The starting design was a 63-residue helical minibinder directed at an outer membrane protein beta-barrel domain-containing protein from Alphaproteobacteria.

Target sequence: MTRHAFAALAVSSAALALASTAQAQDGRFAVGAQVGTPGAGVQAQFALTDTVVLRGSYDMLRYDRDDTYDDVDYSAELEFNSPGAFIDLHPTGNALFVSAGAFFGDRSVNLDATPTGDTQIGSQTFTPAQIGNLTGTIELESTAPFVGIGFDNTFTTAGRWGFRLLAGAAFGDEPQVDLNASGGTLSNDPTFQQRLAEEEAQIQEDANDYDVLPVVQLGLNYRF

Starting binder sequence: EDYFEAIYKISIPLFGFALAIEAGDPELIEKAIENAVETIKEVLGLDDDEAEELTEFFKELAQ

Here is the predicted structure of the unmutated complex.
């Protein structure tokens, strides 16, 4: 996991270093910034040929949402750190492209819930005092192959500024679901822990059906 | 405004801008720029001076 993120970071750093050395002559190198479903980030591109562009990226997202629903106080956090490496193919040499590659790094969803009424956990109902605080973590696979299509005129426009629009999907293995409770009178009770494991197993089974991550990105690029 | 909602709202006119550029129609490009700037102005709360700067930037992007 950390070795794949390190490798992707190394590839992104090498692309930036090549930009520094190559900026003089070719108009084959670009850097940019982007926002999207993987988060906000930066990327570097190298036009290997008139139709093939290599792309390295790093995106970060920390998105927090608090809500109260049906006597439960929720706090949800999305934490994405997504280095990526891609090949973008422009089949006709215009701005339209197809892309394949991978996102690396860690992506997680953290849920913190505090019941204020009786709540069913697994096959049994418990009071808020028995439960305390519920925490859930959904960790997504660190390496996610990606395919997509888009528009990027960075190397086809007359000016030095281009923009990129990308839509596609990243494919992870089964998410890893962990469910925990703390601070309740039954937090360490074996029966309660068994009900919690039942609930976790159900959430895990449901989550296993959702191994596709939609990717939409908007970016601005500068060509040297 | 919510991060994902802003991405969704801004994406729509940018998709139109990309299509207008590929069509090569100057009138479609001009309309697409107007739509994109109006949407981004609303989503990000830009003033008129910022919106005009954005319009000129989109014209450069469409070259």
């Amino acid at each position: 996991m950390t070795r794949h993120a390190f490798a992707a970071l190394a590839v992104s750093s090498a692309a930036l270093a090549l930009a520094s050395t190559a900026q003089a002559q070719d108009g084959r190198f670009a850097v940019g910034a982007q926002v999207g479903t993987p988060g906000a980030g930066v990327q570097a591109q190298f036009a290997l040929t008139d139709t093939v562009v290599l792309r390295g990226s790093y995106d970060m997202l920390r998105y927090d949402r608090d809500d109260t629903y049906d006597d439960v106080d929720y706090s949800a956090e999305l934490e994405f750190n997504s280095p990526g490496a891609f090949i973008d193919l422009h089949p006709t040499g215009n701005a339209l492209f197809v892309s394949a590659g991978a996102f690396f790094g860690d992506r997680s969803v953290n849920l913190d819930a505090t019941p204020t009424g009786d709540t069913q956990i697994g096959s049994q109902t418990f009071t808020p005092a028995q439960i305390g605080n519920l925490t859930g973590t959904i960790e997504l696979e660190s390496t996610a192959p990606f395919v997509g299509i888009g528009f990027d005129n960075t190397f086809t426009t007359a000016g030095r500024w281009g923009f990129r629009l990308l839509a596609g999907a990243a494919f992870g293995d089964e998410p890893q679901v962990d469910l925990n409770a703390s601070g309740g009178t039954l937090s360490n009770d074996p029966t309660f822990q068994q009900r919690l494991a039942e609930e976790e197993a159900q959430i895990q089974e449901d989550a296993n059906d959702y191994d596709v991550l939609p990717v939409v990105q908007l970016g601005l690029n500068y060509r040297f | 405004e919510d991060y994902f909602e802003a991405i969704y709202k801004i994406s729509i006119p940018l998709f139109g801008f990309a299509l207008a550029i590929e069509a090569g129609d100057p009138e479609l490009i001009e309309k697409a720029i107007e739509n994109a700037v109006e949407t981004i102005k609303e989503v990000l709360g830009l003033d008129d001076d910022e919106a005009e700067e954005l319009t000129e930037f989109f014209k450069e992007l469409a070259q």

The structures and binding effects described here came from prediction, not from measurement.

The binder's first helix lay across a largely hydrophobic surface of the target's strands. At one end, binder D2, Y3, F4 and I7 met the region around target G36 and Y63. In the middle, binder I10, L14 and F15 rested on target L165 and L218, and further along, binder F17, A18, I21 and E22 covered target L96, F151 and F163. The third helix and C-terminus sat beside target W161 and the adjoining loop.

Each candidate was made from, and compared with, the best design at that point, called the parent sequence. All mutations were in the binder.

## Candidate 1: E22->Q

E22, in the first helix, hydrogen-bonded to target N94 and packed against target L96 and F151. With glutamine there, the design ranked far worse, and no reliable binding pose emerged. Glutamine keeps the length of glutamate but trades a charged oxygen for a hydrogen-bond donor, so the interaction with N94 may have depended on the carboxylate.

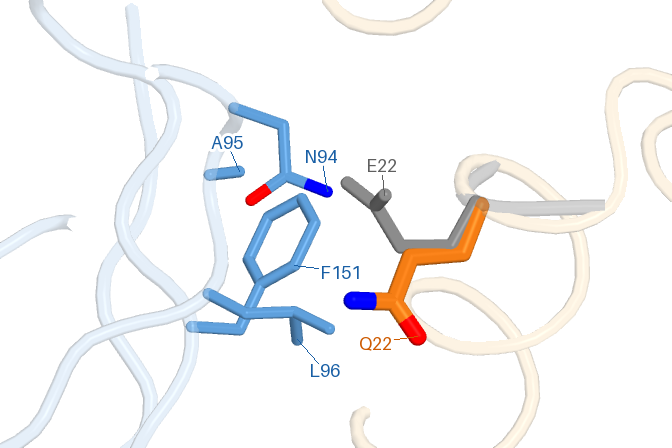
Close-up of E22->Q laid onto the parent's pose, with the old side chain in gray, the new one in orange and target N94, A95, L96 and F151 in blue. Dashes in these pictures mark polar contacts in a single prediction; the text goes by what most predictions agree on, which may be fewer bonds.

## Candidate 2: S11->P

S11, midway along the first helix, only grazed target V216 and L218. Proline was predicted to impair binding severely, leaving the binder's placement uncertain. It lacks the amide hydrogen that a helix needs and may have distorted the main binding helix.

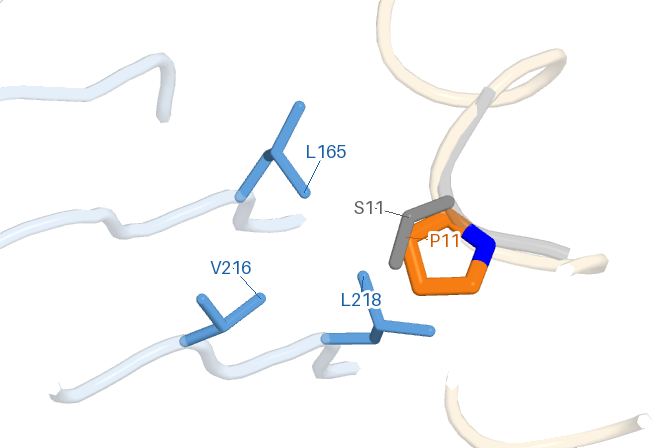
S11->P overlaid on the parent's pose, near target L165, V216 and L218.

## Candidate 3: L14->Y

L14 packed against target L218 from the first helix. The modelled interface deteriorated when it became tyrosine. Y14 touched target F163, L165 and L218 and hydrogen-bonded to the backbone of target G219, while binder S11 settled against L218. These added contacts did not explain the outcome, although a bulky, polar-tipped ring may have been costly to bury in this hydrophobic patch.

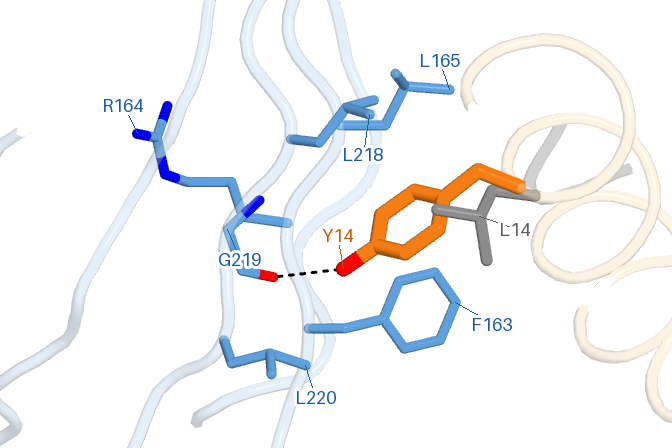
L14->Y among target F163, L165, L218 and G219.

## Candidate 4: A18->L, E22->K, L61->F and Q63->A

In the first helix, A18 lay against target F151 and F163, and E22 bonded to target N94. Binder L61, in the third helix, packed on target W161, G162 and F163, and the backbones of binder L61 and Q63 hydrogen-bonded to target N153 and T157, respectively.

The combination ranked far worse and could not be placed with confidence. Added bulk at 18 and 61 or the charge reversal at 22 could have been responsible, but no single mutation could be blamed.

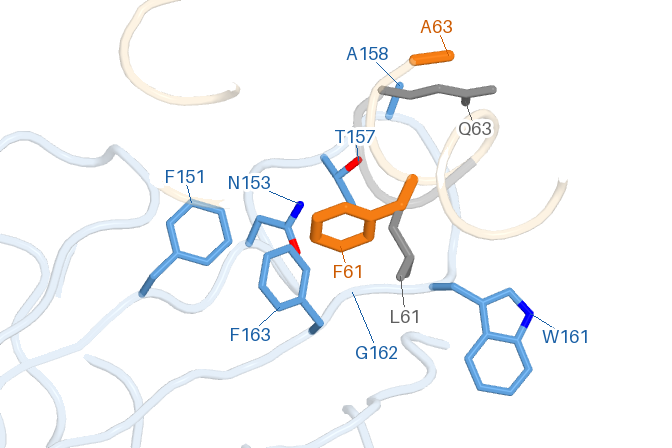
L61->F and Q63->A overlaid on the parent's pose, with target N153, T157 and W161 to F163.

## Candidate 5: L61->Y

This candidate changed only binder L61, which packed against target W161 to F163 and bonded through its backbone to target N153. Tyrosine was predicted to destabilize the complex greatly, and no dependable pose was found. A long, rigid ring probably suited this site less well than a compact aliphatic side chain.

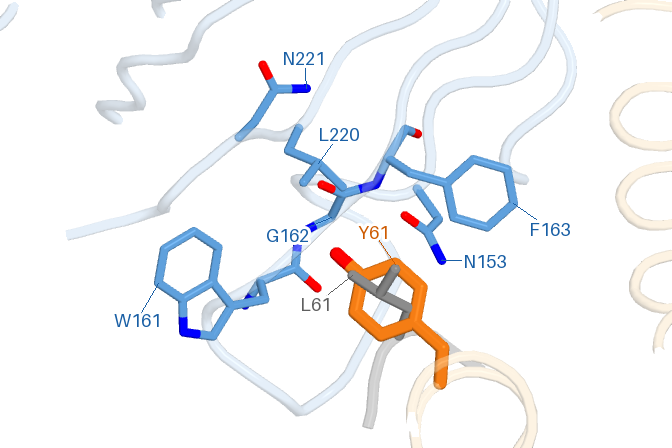
L61->Y beside target N153, W161, G162, F163 and L220.

## Candidate 6: F15->M

F15 projected from the first helix onto target L165. On its replacement by methionine, the modelled interface deteriorated sharply and the binding mode became uncertain. Methionine is also hydrophobic, so its flexible, unbranched shape may have been the drawback.

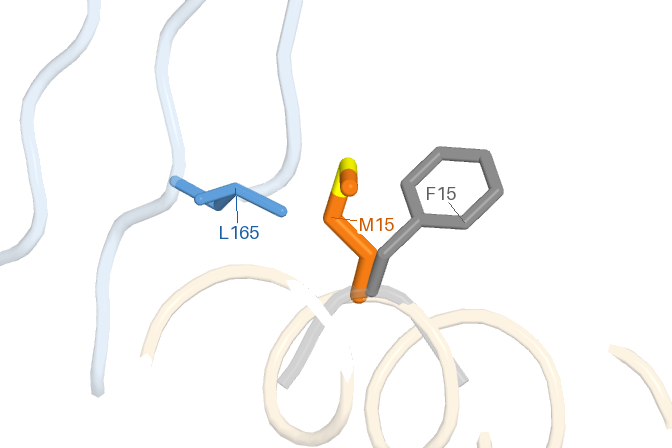
F15->M overlaid on the parent's pose, next to target L165.

## Candidate 7: A18->V

The methyl group of A18 sat against the rings of target F151 and F163. The valine variant ranked far below the parent sequence and had no well-defined pose. Valine is wider near the backbone and less favorable in a helix, so it may have hindered a close approach to these rings.

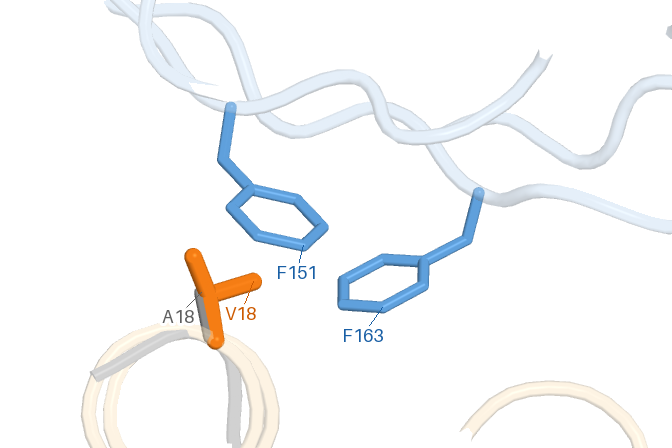
A18->V overlaid on the parent's pose, facing target F151 and F163.

## Candidate 8: A18->D

Here the same alanine, in contact with target F151 and F163, became aspartate. The mutation was predicted to impair binding heavily, and the binder's position was again unresolved. A carboxylate would add both bulk and a poorly solvated charge against two phenylalanines. Together with the valine result, this suggested a need for a very small, nonpolar residue.

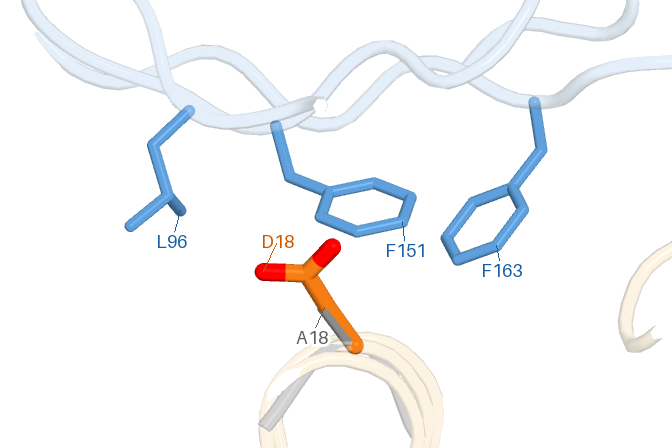
A18->D overlaid on the parent's pose, near target L96, F151 and F163.

## Candidate 9: S11->A

S11, in marginal contact with target V216 and L218, was changed to alanine. The design ranked far worse, with no trustworthy pose. Alanine is small and favors helices, so helix distortion could not account for both this and the proline result. The serine hydroxyl may have mattered, but the contacts did not show how.

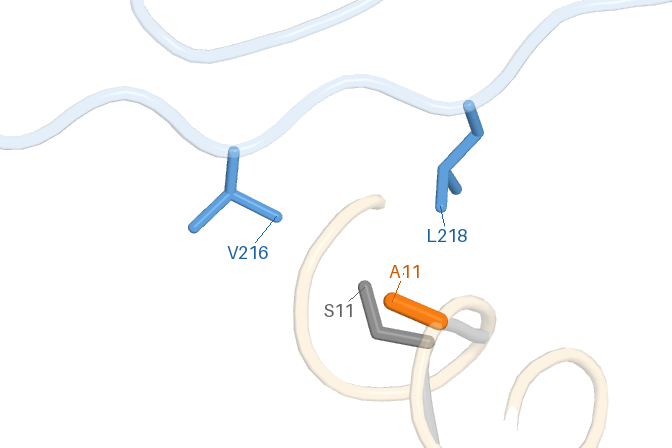
S11->A overlaid on the parent's pose, beside target V216 and L218.

## Candidate 10: D2->E

D2, in the N-terminal loop, both hydrogen-bonded to target Y63 and packed against it. Lengthening it to glutamate was predicted to destabilize the complex markedly, and no convincing arrangement emerged. Since the charge was unchanged, the reach of the carboxylate was the likelier issue.

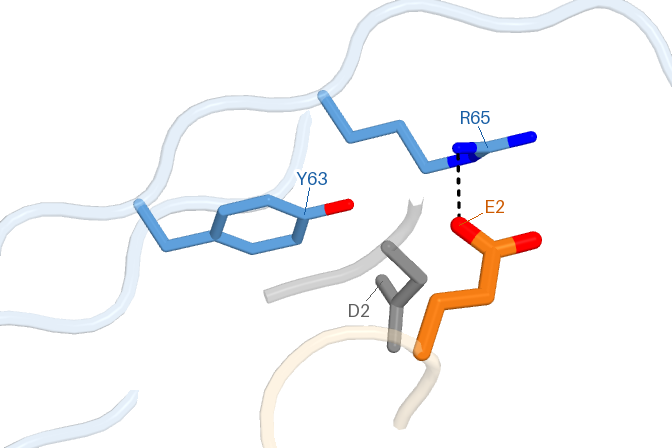
D2->E near target Y63 and R65.

## Candidate 11: S11->F, A18->Y, I21->A and F57->Y

S11 skimmed target V216 and L218, while A18 and I21 both packed on target F151 and F163. F57, in the third helix, rested on target W161 and L220.

The modelled interface deteriorated severely, and the pose was uncertain. Positions 11 and 18 had already proved sensitive, so large rings there were plausible causes. The effects of trimming I21 and adding a hydroxyl to F57 could not be separated from theirs.

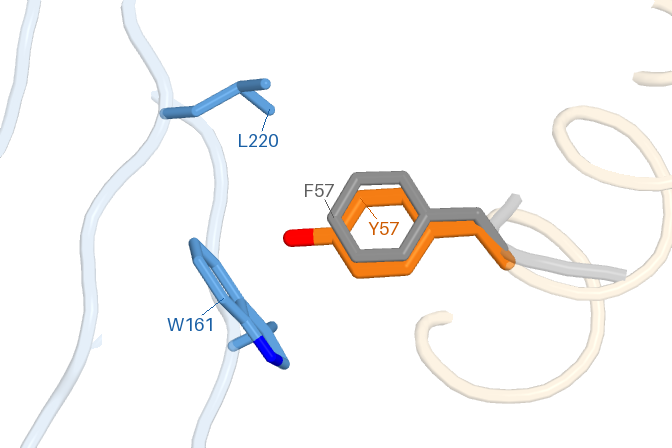
F57->Y overlaid on the parent's pose, with target W161 and L220.

## Candidate 12: F4->S

F4, at the start of the first helix, packed against target T37 and Y63. Serine ranked far worse and yielded no reliable pose. The small, polar side chain probably gave up the hydrophobic packing that held this end of the helix in place.

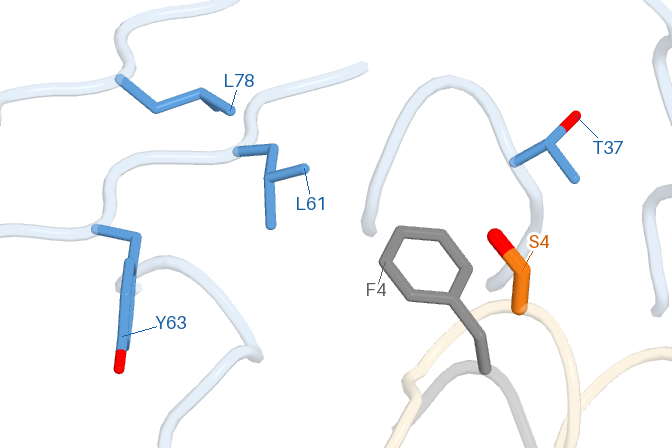
F4->S with target T37, L61, Y63 and L78.

## Candidate 13: F57->L

This mutation replaced the third-helix ring that lay on target W161 and L220. Leucine was predicted to improve binding, and the candidate became the parent sequence. L57 itself made no persistent target contact, but binder L61 gained packing on target L220, and binder I7 on target V216. The smaller side chain may have let other parts of the binder settle closer.

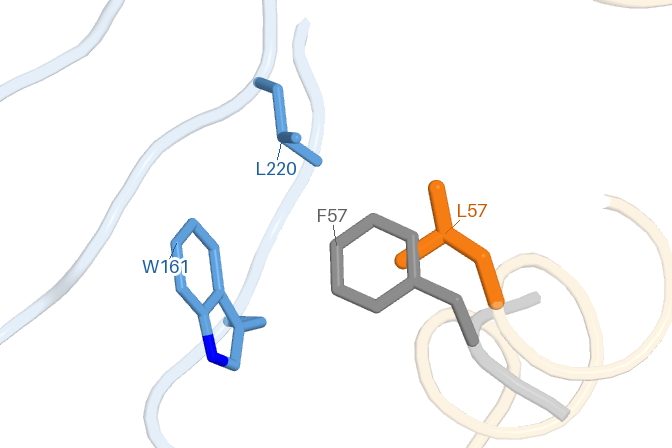
F57->L beside target W161 and L220.

## Candidate 14: L61->I

In the new parent sequence, binder L61 packed on target W161, G162, F163 and L220, with a backbone hydrogen bond to target N153. The isoleucine variant ranked better and was carried forward.

I61 kept these contacts except that with L220, and added a backbone hydrogen bond to target T157. Binder L57 now packed on target W161 and L220, and binder S11 on target L218. Binder F4 lost contact with target L61 and L78, as did binder I7 with target V216. Unlike tyrosine, isoleucine preserved the size and aliphatic character of leucine, and its different branching may have seated the backbone better against the target loop.

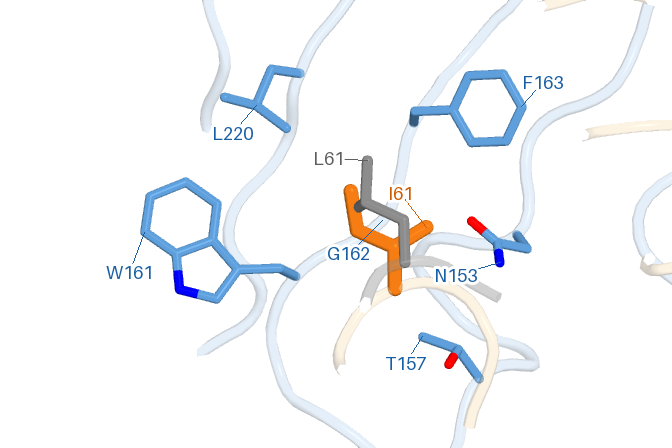
L61->I with target N153, T157, W161 to F163 and L220.

## Candidate 15: Y8->F, L14->G, F15->L and F17->Y

All four positions lay in the first helix. In the parent sequence, Y8 had no lasting target contact, L14 packed on target F163, L165 and L218, F15 only brushed target L165, and F17 lay on target F163. The modelled interface improved, and all four mutations entered the parent sequence.

F8 lightly touched target T37 and V216, and G14 only skimmed the leucine's former partners. L15 packed on target L165, and Y17 stayed on target F163. Binder F4 regained target L61, whereas binder S11, L57 and E60 lost packing on target L218, L220 and W161, respectively. Less bulk at 14 and 15 may have helped the helix lie against the strands, consistent with the poorer result for tyrosine at 14, but no mutation could be credited individually.

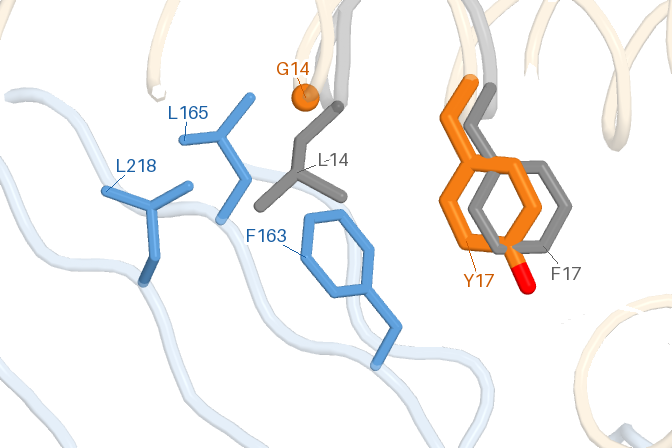
L14->G and F17->Y facing target F163, L165 and L218.

## Candidate 16: Y3->F, I7->M, L15->W and L57->D

Y3 hydrogen-bonded to the backbone of target G36 and G39 and packed against both, as well as target L61. I7 lay on target V35 and G36, L15 on target L165, and L57 on target W161.

The set was predicted to impair binding greatly, and the binder could not be positioned reliably. It removed the hydroxyl of Y3, made position 7 more flexible, enlarged position 15 and put a charge beside target W161. Any of these could have contributed.

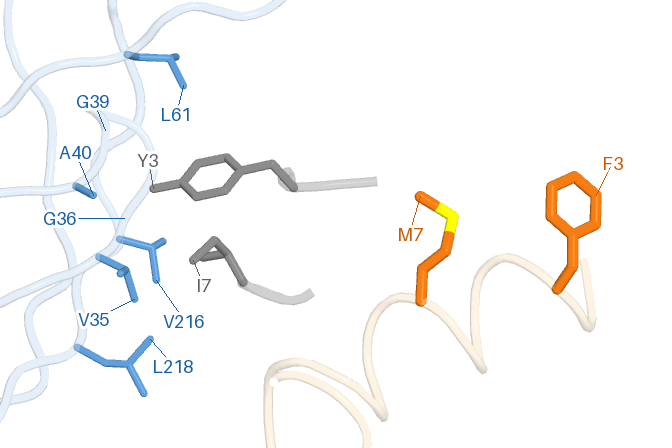
Y3->F and I7->M overlaid on the parent's pose, near target V35, G36, G39, L61 and V216.

## Overall result and target preferences

Candidate 15 was the best design. It carried Y8->F, L14->G, F15->L, F17->Y, F57->L and L61->I, ranked far better than the start, and had a confidently predicted interface.

Final binder sequence: EDYFEAIFKISIPGLGYALAIEAGDPELIEKAIENAVETIKEVLGLDDDEAEELTELFKEIAQ

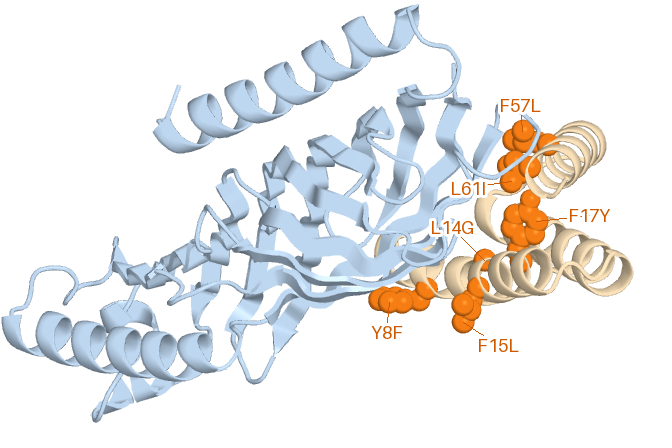
The whole final complex, with the target in pale blue, the binder in pale orange and the side chains that differ from the start as orange spheres.

The predictions favored a closely fitted hydrophobic helix with polar contacts at both ends. At the N-terminal end, they favored aspartate at binder position 2 and an aromatic ring at 4, both against target Y63, with Y3 bonding to the backbone of target G36 and G39. At the other end, they favored alanine at 18 against target F151 and glutamate at 22 for target N94. Binder I7, I10, L15, Y17 and I21 supplied the hydrophobic packing in between, although none of these residues was tested in isolation. Serine was preferred at 11, and glycine was accommodated at 14 as part of a group.

In the third helix, the predictions favored medium-sized aliphatic side chains near target W161: leucine at 57 and isoleucine at 61, with the binder's backbone bonding to target N153 and T157. They argued against tyrosine at 14 or 61, added bulk or charge at 18, methionine at 15, a small polar residue at 4, and even conservative substitutions at 2, 11 and 22.